# Side-chain edits in a minibinder against a Thalassospira acetyltransferase

The site on this Thalassospira acetyltransferase posed a mixed chemical problem. Aromatic and aliphatic side chains lay beside strands bearing both acidic and basic residues, so a binder had to cover nonpolar surface while accommodating closely spaced charges and backbone polar groups.

Target sequence: MTIRPFQDSDAPALIAVFHRAVHELATRAYGPEQIAVWSELCPTPEQLCEIMNDGRVTFVAINENDEPVGFTDVEADGHIRFLYASPDIAGTGQVQTLYDALEAKALELGIGKLYCEASELAKSFMLKQGFSVVERRDFELRGVPIHNYAVEKRLRPRT

Starting minibinder, 84 residues: HLSGRERRRLLELIVLVAAEVMRRVRERQPDAEIVAAGFDGDNLVLHYSSGGKLYEAVAYYRRGRIQSMRVAEVPYMPFYPPNF

This is the structural model for those sequences.
């Protein structure tokens, strides 16, 4: 597995990764209505290109067959908008490798804190990376009750 | 920490206050469609789309009514579908 920056030709494959992760893995913690609204709010390939080209740092995981299988990003203030992986690499240590690339780059750039909006599944992973839960957020997404977690990690210890 | 009963009541309040926010928003933006709504303290934070853009309305809710409200176009929302 290799990791490289996003390029516009990745967008269709990464949108497919998003939909597979939502429909195949999110069922572990979310019901059908929640999955439907989550899936409806997936960016189009064109929208993903706009987001990923706005000056943020991007990371795309590429398998042995040169296929995109995961992606993440970090903005200058430490915000992670996306952390998605194909079901094909879930639980293989490759998501860890993708995250480690993000954290290493964030440290290089002097980013002091990482934060994101985590699902139940992402929360479990992020806790293992040393993140803490700031709060559980209960809200309505297109009229459907759903939740996420605000999670954060400081990259440099403070005393 | 919220009990299941407290969460249910929070969700009911979200529905009520979000409906009023959207009524006010649609006075200026009739095509506005709600995307997400939730409370941050006493503020109902609501996201909606209009004309292909995303907006945030923040409504200070107290004593059974909206006391003030502001709206701005935003690039993303904290209540977006969760990361995986």
């Amino acid at each position: 597995m290799t990791i490289r920056p996003f390029q516009d030709s990745d967008a269709p494959a990464l949108i497919a990764v998003f939909h597979r992760a939502v429909h195949e893995l999110a069922t572990r913690a979310y019901g059908p209505e929640q999955i439907a609204v989550w899936s409806e709010l997936c960016p189009t390939p064109e929208q993903l290109c706009e987001i990923m080209n706005d000056g943020r740092v991007t990371f795309v995981a590429i398998n042995e067959n040169d296929e995109p299988v995961g992606f993440t990003d970090v903005e200058a203030d430490g915000h992670i908008r996306f952390l998605y992986a194909s079901p094909d690499i879930a639980g293989t240590g490759q998501v860890q490798t993708l995250y480690d690339a993000l954290e290493a780059k964030a440290l290089e750039l002097g980013i002091g804190k990482l934060y994101c909006e985590a699902s139940e599944l992402a929360k479990s992973f992020m806790l293992k990376q040393g993140f803490s839960v700031v709060e559980r957020r209960d809200f309505e997404l297109r009229g459907v009750p759903i939740h996420n977690y605000a999670v954060e990690k400081r990259l440099r210890p403070r005393t | 920490h919220l009990s299941g009963r407290e969460r249910r009541r929070l969700l009911e309040l979200i529905v009520l206050v979000a409906a009023e926010v959207m009524r006010r928003v649609r006075e200026r933006q009739p095509d506005a469609e709600i995307v997400a709504a939730g409370f941050d303290g006493d503020n109902l934070v609501l996201h909606y789309s209009s004309g292909g853009k995303l907006y945030e309305a923040v409504a200070y809710y107290r004593r059974g009514r909206i006391q003030s409200m502001r709206v701005a176009e935003v690039p993303y929302m904290p209540f977006y579908p969760p990361n995986f």

All structures and binding effects described here were computational predictions, not measurements. Each variant was made from, and compared with, the best design up to that point, called the parent.

(1) I14R and N83Y were examined together. Binder Ile14, in the first helix, had rested against target Glu140, while Asn83, in the binder's C-terminal loop, had hydrogen-bonded to the target backbone at Ile80 through Phe82, Glu117 and Ser119. Predicted binding was greatly diminished, and the parent was kept. No reliable bound arrangement emerged, so contacts could not assign the loss to either edit.

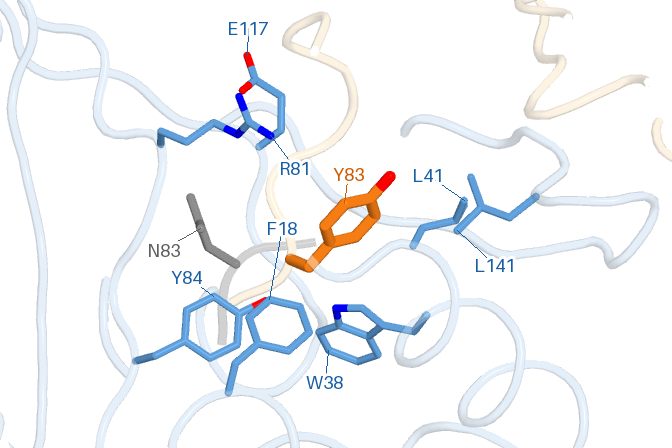
N83Y near target Trp38, Arg81, Tyr84 and Glu117, with the old side chain gray, the new one orange and target residues blue. Each close-up shows one of several predicted models, with close polar atoms joined by dashes; the text goes by what most predictions agree on, which may be fewer bonds.

(2) A37L changed a binder strand residue paired with the backbone of target Glu140, and F79W changed a loop residue that grazed target Asn148. Modelled binding dropped sharply, and both edits were discarded. The variant could not be placed with confidence; either larger side chain may have crowded the interface.

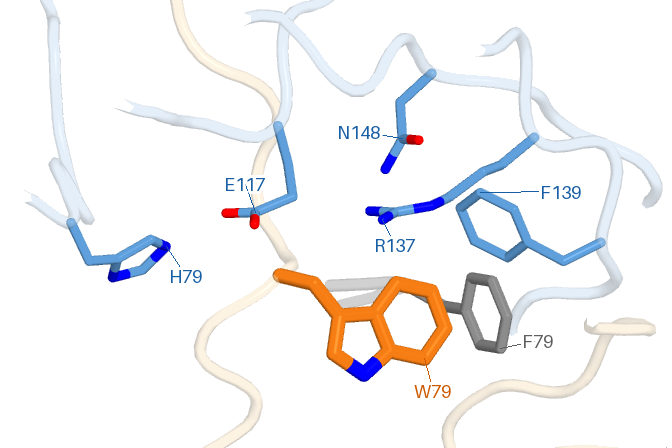
F79W, with the variant laid onto the parent's pose, near target Arg137, Phe139 and Asn148.

(3) L11Y and V15S in the helix accompanied P78K and F79Y in the loop. Binder Leu11 had lain against target Pro145, and the others had only brushed target Glu140, Glu117 and Asn148, respectively. Binding was predicted to be much improved, and this variant became the parent. Binder Tyr11 covered target Asp138, Phe139 and Pro145 and hydrogen-bonded to Asp138 and the Ile146 backbone. Binder Ser15 hydrogen-bonded to target Glu140, Tyr79 met target Arg137, and Lys78 stayed peripheral. Hydroxyls plausibly suited this acidic stretch, although no edit was isolated.

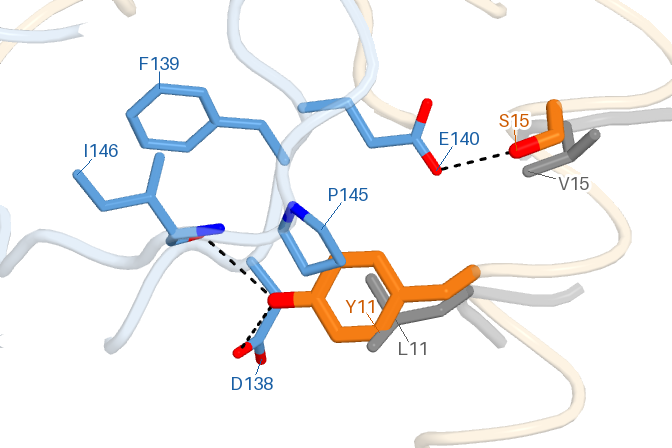
L11Y and V15S with target Asp138, Phe139, Glu140, Pro145 and Ile146.

(4) Y11R, E12R, V35I and F84L were combined. Binder Tyr11 had held the contacts just described and Glu12 no lasting ones. Val35 had touched target Leu41 and Arg142, and Phe84 a pocket including target Ala21, Trp38 and Leu121. The edits appeared to compromise predicted binding and were dropped. Binder Arg11 retained only target Pro145, and Leu84 stayed in the pocket but lost backbone bonds to target Leu83 and Ala122. Either loss could have mattered; contacts at the other edited positions were unchanged.

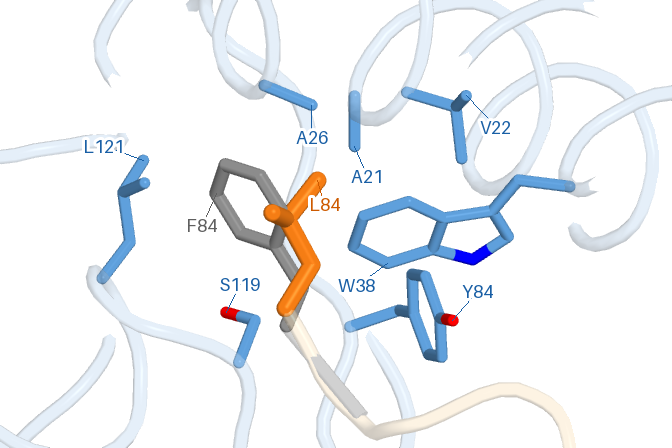
F84L among target Ala21, Val22, Trp38, Tyr84 and Leu121.

(5) Y11R was paired with V25I. Binder Tyr11 had hydrogen-bonded to target Asp138 and Ile146, whereas Val25, further along the helix, had no stable partner. Computed affinity was lower, and the parent stood. Binder Arg11 touched only target Pro145, Ile25 remained unengaged, and Ser15 lost its hydrogen bond. Arginine formed no salt bridge with target Asp138, suggesting that charge could not substitute for the ring and hydroxyl.

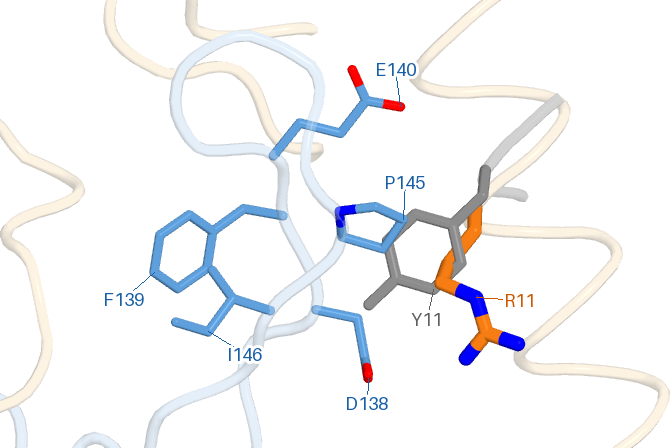
Y11R beside target Asp138, Pro145 and Ile146.

(6) I14K and Y80W replaced binder residues that had leaned on target Glu140 and Arg81, respectively; the Tyr80 backbone had also bonded to target Asn148. Recognition was predicted to deteriorate markedly, and neither edit was retained. Binder Lys14 formed a salt bridge with target Glu140, and Trp80 shifted to target Trp38, Phe139, Leu141 and Ile146. However, binder Arg7 and Tyr11 lost their bonds to target Asp138, which may have outweighed these gains.

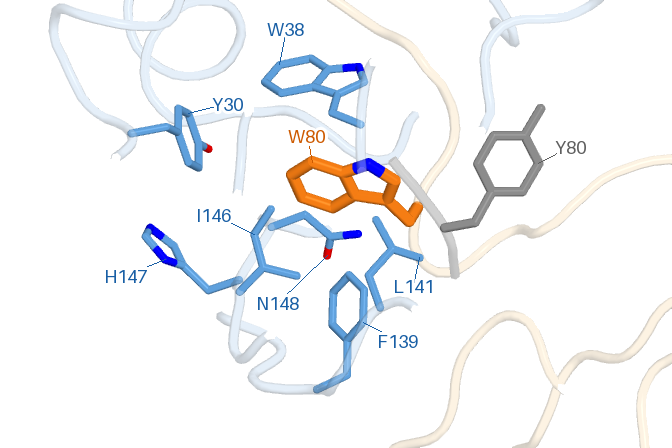
Y80W with target Trp38, Phe139, Leu141 and Ile146.

(7) A37G and Y80R altered the binder alanine paired with target Glu140 and the tyrosine lying against target Arg81. Predicted binding was diminished, leaving the parent in place. Binder Gly37 kept the backbone pairing, while Arg80 hydrogen-bonded to target His79 but sat close to target Arg81. Charge repulsion or a more flexible strand could have been responsible.

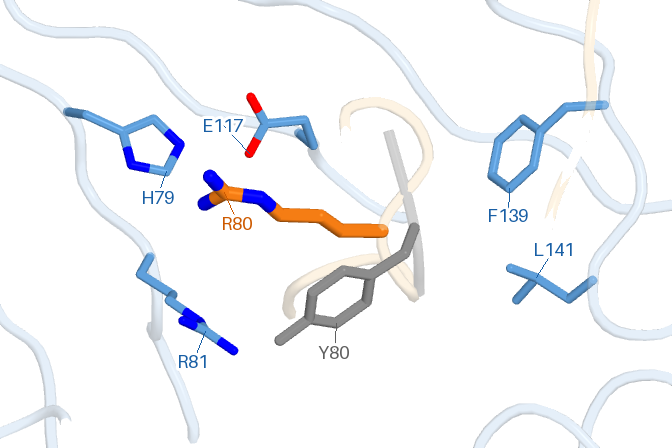
Y80R near target His79, Arg81 and Glu117.

(8) R7K and P81I were tried together. Arg7, in the binder helix, had formed a salt bridge with target Asp138, and loop residue Pro81 had nestled against target Trp38, Leu41 and Leu141. Modelled binding dropped, and the variant was set aside. Binder Lys7 lost the bridge yet remained near the positive target Arg136, and Tyr11 lost its hydrogen bonds. Binder Ile81 took on contacts with target Tyr84 and Ser119, suggesting that the loop had slipped.

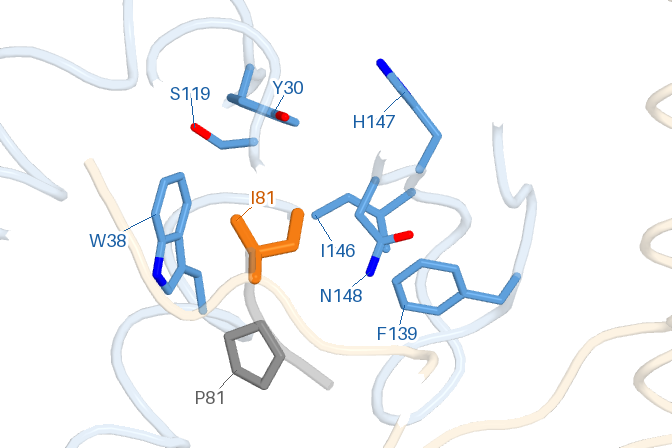
P81I with target Tyr30, Trp38, Ser119 and Asn148.

(9) R7W, L10F, I14E and N83G were combined. Binder Arg7 and Leu10 had contacted target Asp138, Ile14 target Glu140, and Asn83 target Arg81, Phe82, Glu117 and Ser119. Binding was expected to be severely compromised, and the parent was kept. No dependable complex was obtained. Removing the salt bridge and placing an acid beside target Glu140 were possible causes, but neither was isolated.

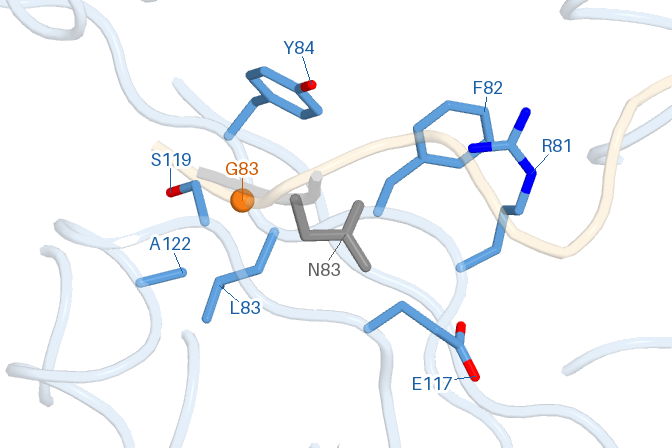
N83G with target Arg81, Phe82, Glu117 and Ser119.

(10) P75R and N83Y both lay in the binder loop. Pro75 had made no persistent contact, whereas Asn83 had bonded to the backbone of target Arg81, Glu117 and Ser119. The pair appeared to boost predicted binding and was carried forward. Binder Tyr83 settled among target Tyr30, Trp38, Ser119, Ile146 and Asn148 and hydrogen-bonded to the target His147 backbone, while Arg75 only skimmed target Asp54. Aromatic packing may have helped. N83Y had also been in variant 1, so that loss probably reflected I14R or the different parent.

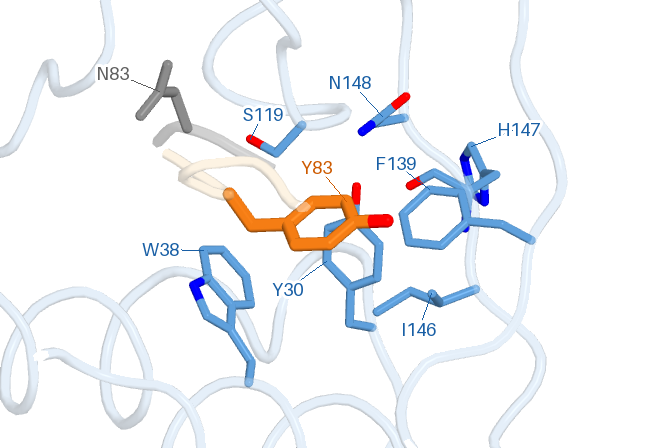
N83Y among target Tyr30, Trp38, Ile146 and His147.

(11) Y11R, V35I, Y83N and F84L were introduced together. Binder Tyr11 had spanned target Asp138 through Glu140, and Val35 had touched target Leu41. Binder Tyr83 had met target Tyr30 and Trp38, and Phe84 target Leu83 and Tyr84. Computed affinity was lower, and the edits were dropped. Binder Asn83 regained bonds to the target backbone, Leu84 occupied the nonpolar pocket, and Ile35 matched valine's contacts. Binder Arg11 lacked tyrosine's hydrogen bonds and approached target Arg136, again a likely liability.

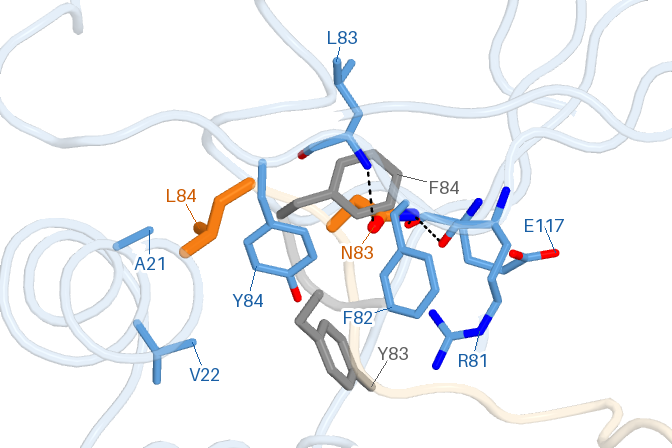
Y83N and F84L with target Ala21, Arg81, Phe82, Leu83 and Tyr84.

(12) V35I was paired with Y76K. Binder Val35 had contacted target Leu41 and the Arg142 backbone, while Tyr76, in the loop, had scarcely reached target Arg56. Recognition was predicted to improve, and this variant became the parent. Binder Ile35 kept the same contacts, but Lys76 formed salt bridges with target Glu75 and Asp77 and lay against target His79. Binder Lys78 also gained a bridge to target Glu135. Charge pairing was a plausible explanation, though the edits were not separated.

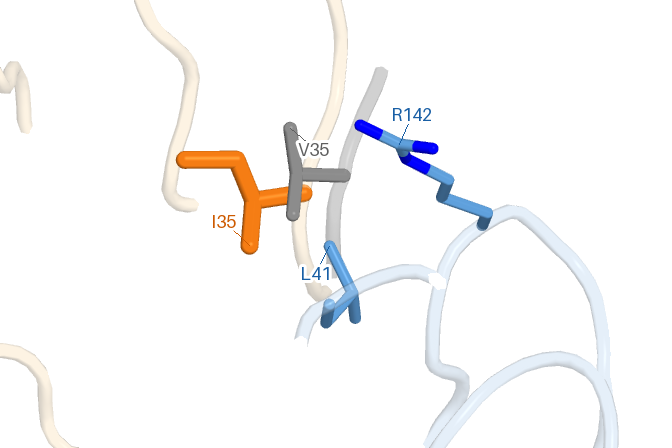
V35I with target Leu41 and Arg142.

(13) L2F changed a residue near the binder's N-terminus that grazed target Asp138, and Y80D replaced a ring resting on target His79, Arg81 and Glu117. Predicted binding was diminished, and the parent stood. Binder Phe2 found no stable partner, Asp80 made only glancing contacts, and the bridges to target Asp77 and Glu135 disappeared. The ring may have helped position the loop's lysines.

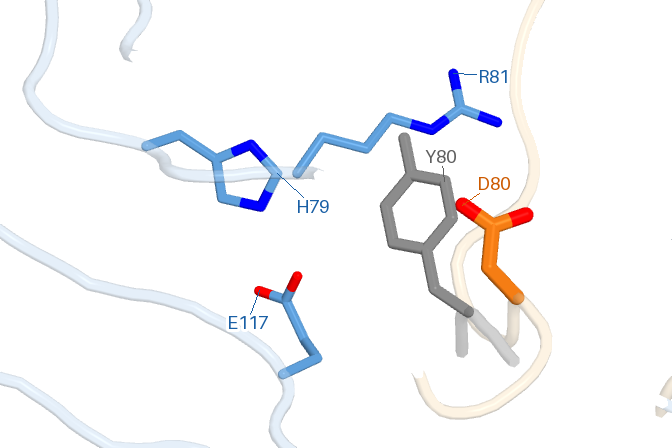
Y80D beside target His79, Arg81 and Glu117.

(14) Y11K and I35M replaced the binder tyrosine bonded to target Asp138 and Ile146 and the isoleucine against target Leu41. Modelled binding dropped steeply, and both edits were discarded. Binder Met35 preserved the strand contacts, but Lys11 kept only target Pro145, and Lys78 lost its salt bridge. The resemblance to the Y11R variants pointed to loss of the tyrosine, without excluding a cost from methionine.

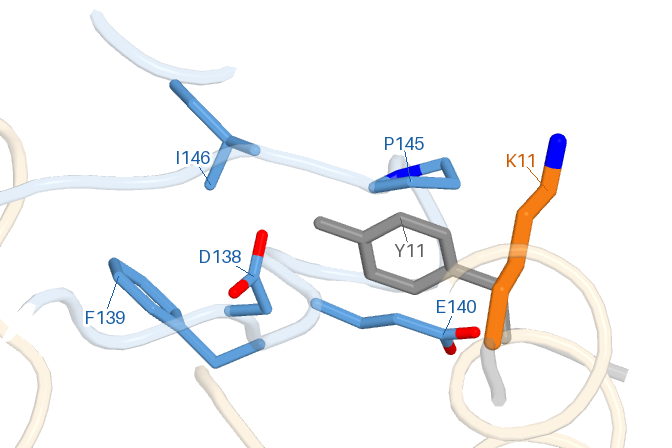
Y11K with target Asp138, Phe139, Pro145 and Ile146.

(15) Y83L and F84Y changed the binder's tip. In this parent both rings had touched target Leu83 and Tyr84, and binder Tyr83 had shifted to target Cys116 and Glu117. Binding was predicted to be essentially untouched, and the parent was retained. The new leucine contacted target Ile80, Phe82, Leu83 and Cys116, and the new tyrosine target Ala21, Leu25, Tyr84 and Leu121. Both kept backbone bonds to target Ser119, so comparable packing apparently replaced the old.

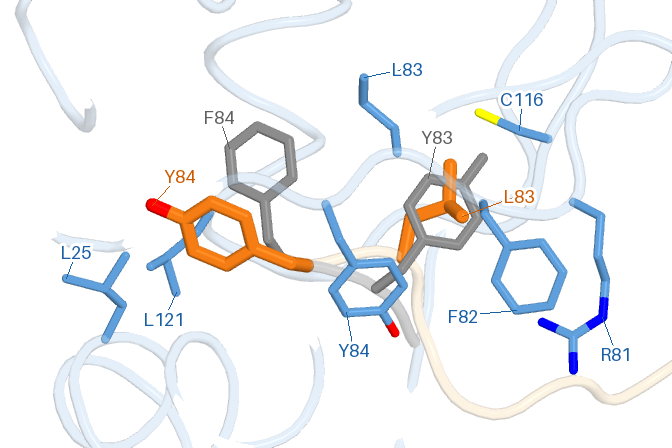
Y83L and F84Y among target Leu25, Phe82, Cys116 and Leu121.

(16) R7E, P82W, Y83D and F84H were combined. Binder Arg7 had paired with target Asp138, Pro82 had fitted against target Tyr30 and Trp38, and the terminal rings had contacted target Leu83 and Tyr84. The edits appeared to compromise predicted binding heavily and were not kept. Binder Glu7 and Asp83 faced like charges at target Asp138 and Glu117, respectively. Binder Trp82 moved toward target Phe18 and Leu41, and His84 lost the terminal backbone bonds. Repulsion and a displaced loop may both have contributed.

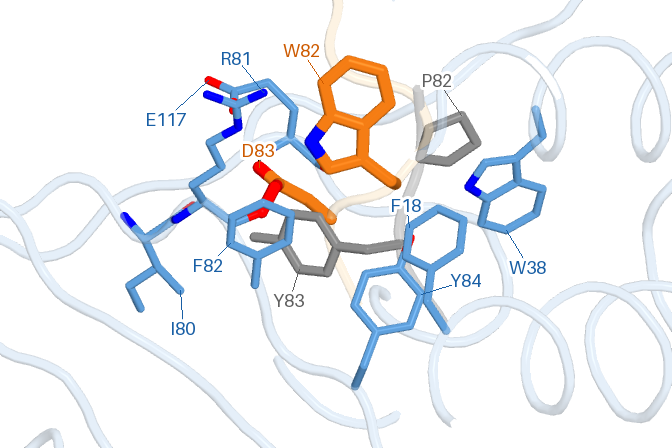
P82W and Y83D with target Phe18, Trp38, Tyr84 and Glu117.

Variant 12 was the best design overall, with predicted binding far better than the start and a confidently modelled interface. It carried L11Y, V15S, V35I, P75R, Y76K, P78K, F79Y and N83Y.

Final sequence: HLSGRERRRLYELISLVAAEVMRRVRERQPDAEIIAAGFDGDNLVLHYSSGGKLYEAVAYYRRGRIQSMRVAEVRKMKYYPPYF

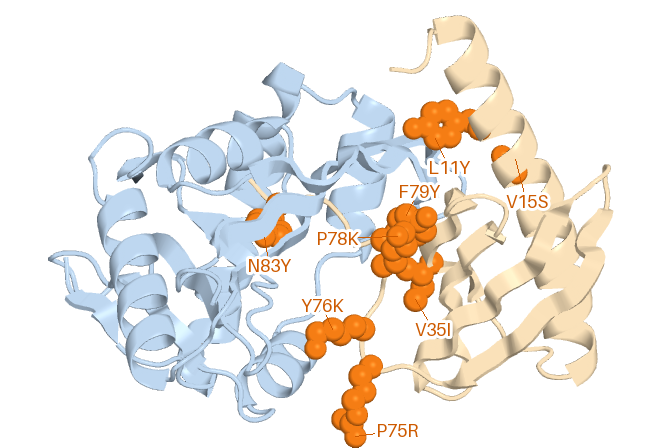
The final complex, with the target pale blue, the binder pale orange and side chains that differ from the start as orange spheres.

Because edits always came in groups, preferences at single positions remained inferences. In the binder helix, the predictions favored Arg7 and Tyr11 against target Asp138, and nonpolar Ile14 with hydroxyl-bearing Ser15 against target Glu140. In the binder strand, they favored a branched aliphatic residue at 35 and alanine at 37, paired with the backbone of target Arg142 and Glu140. In the binder loop, they favored lysines at 76 and 78 facing target Glu75, Asp77 and Glu135, tyrosines at 79 and 80 against target arginines, prolines at 81 and 82 beside target Trp38, and large uncharged residues at 83 and 84. Predicted binding was poorer in variants with a cation at binder position 11, a charge at 14, a charge or tryptophan at 80, a replacement for Pro81 or Pro82, or an acid facing target Asp138 or Glu117.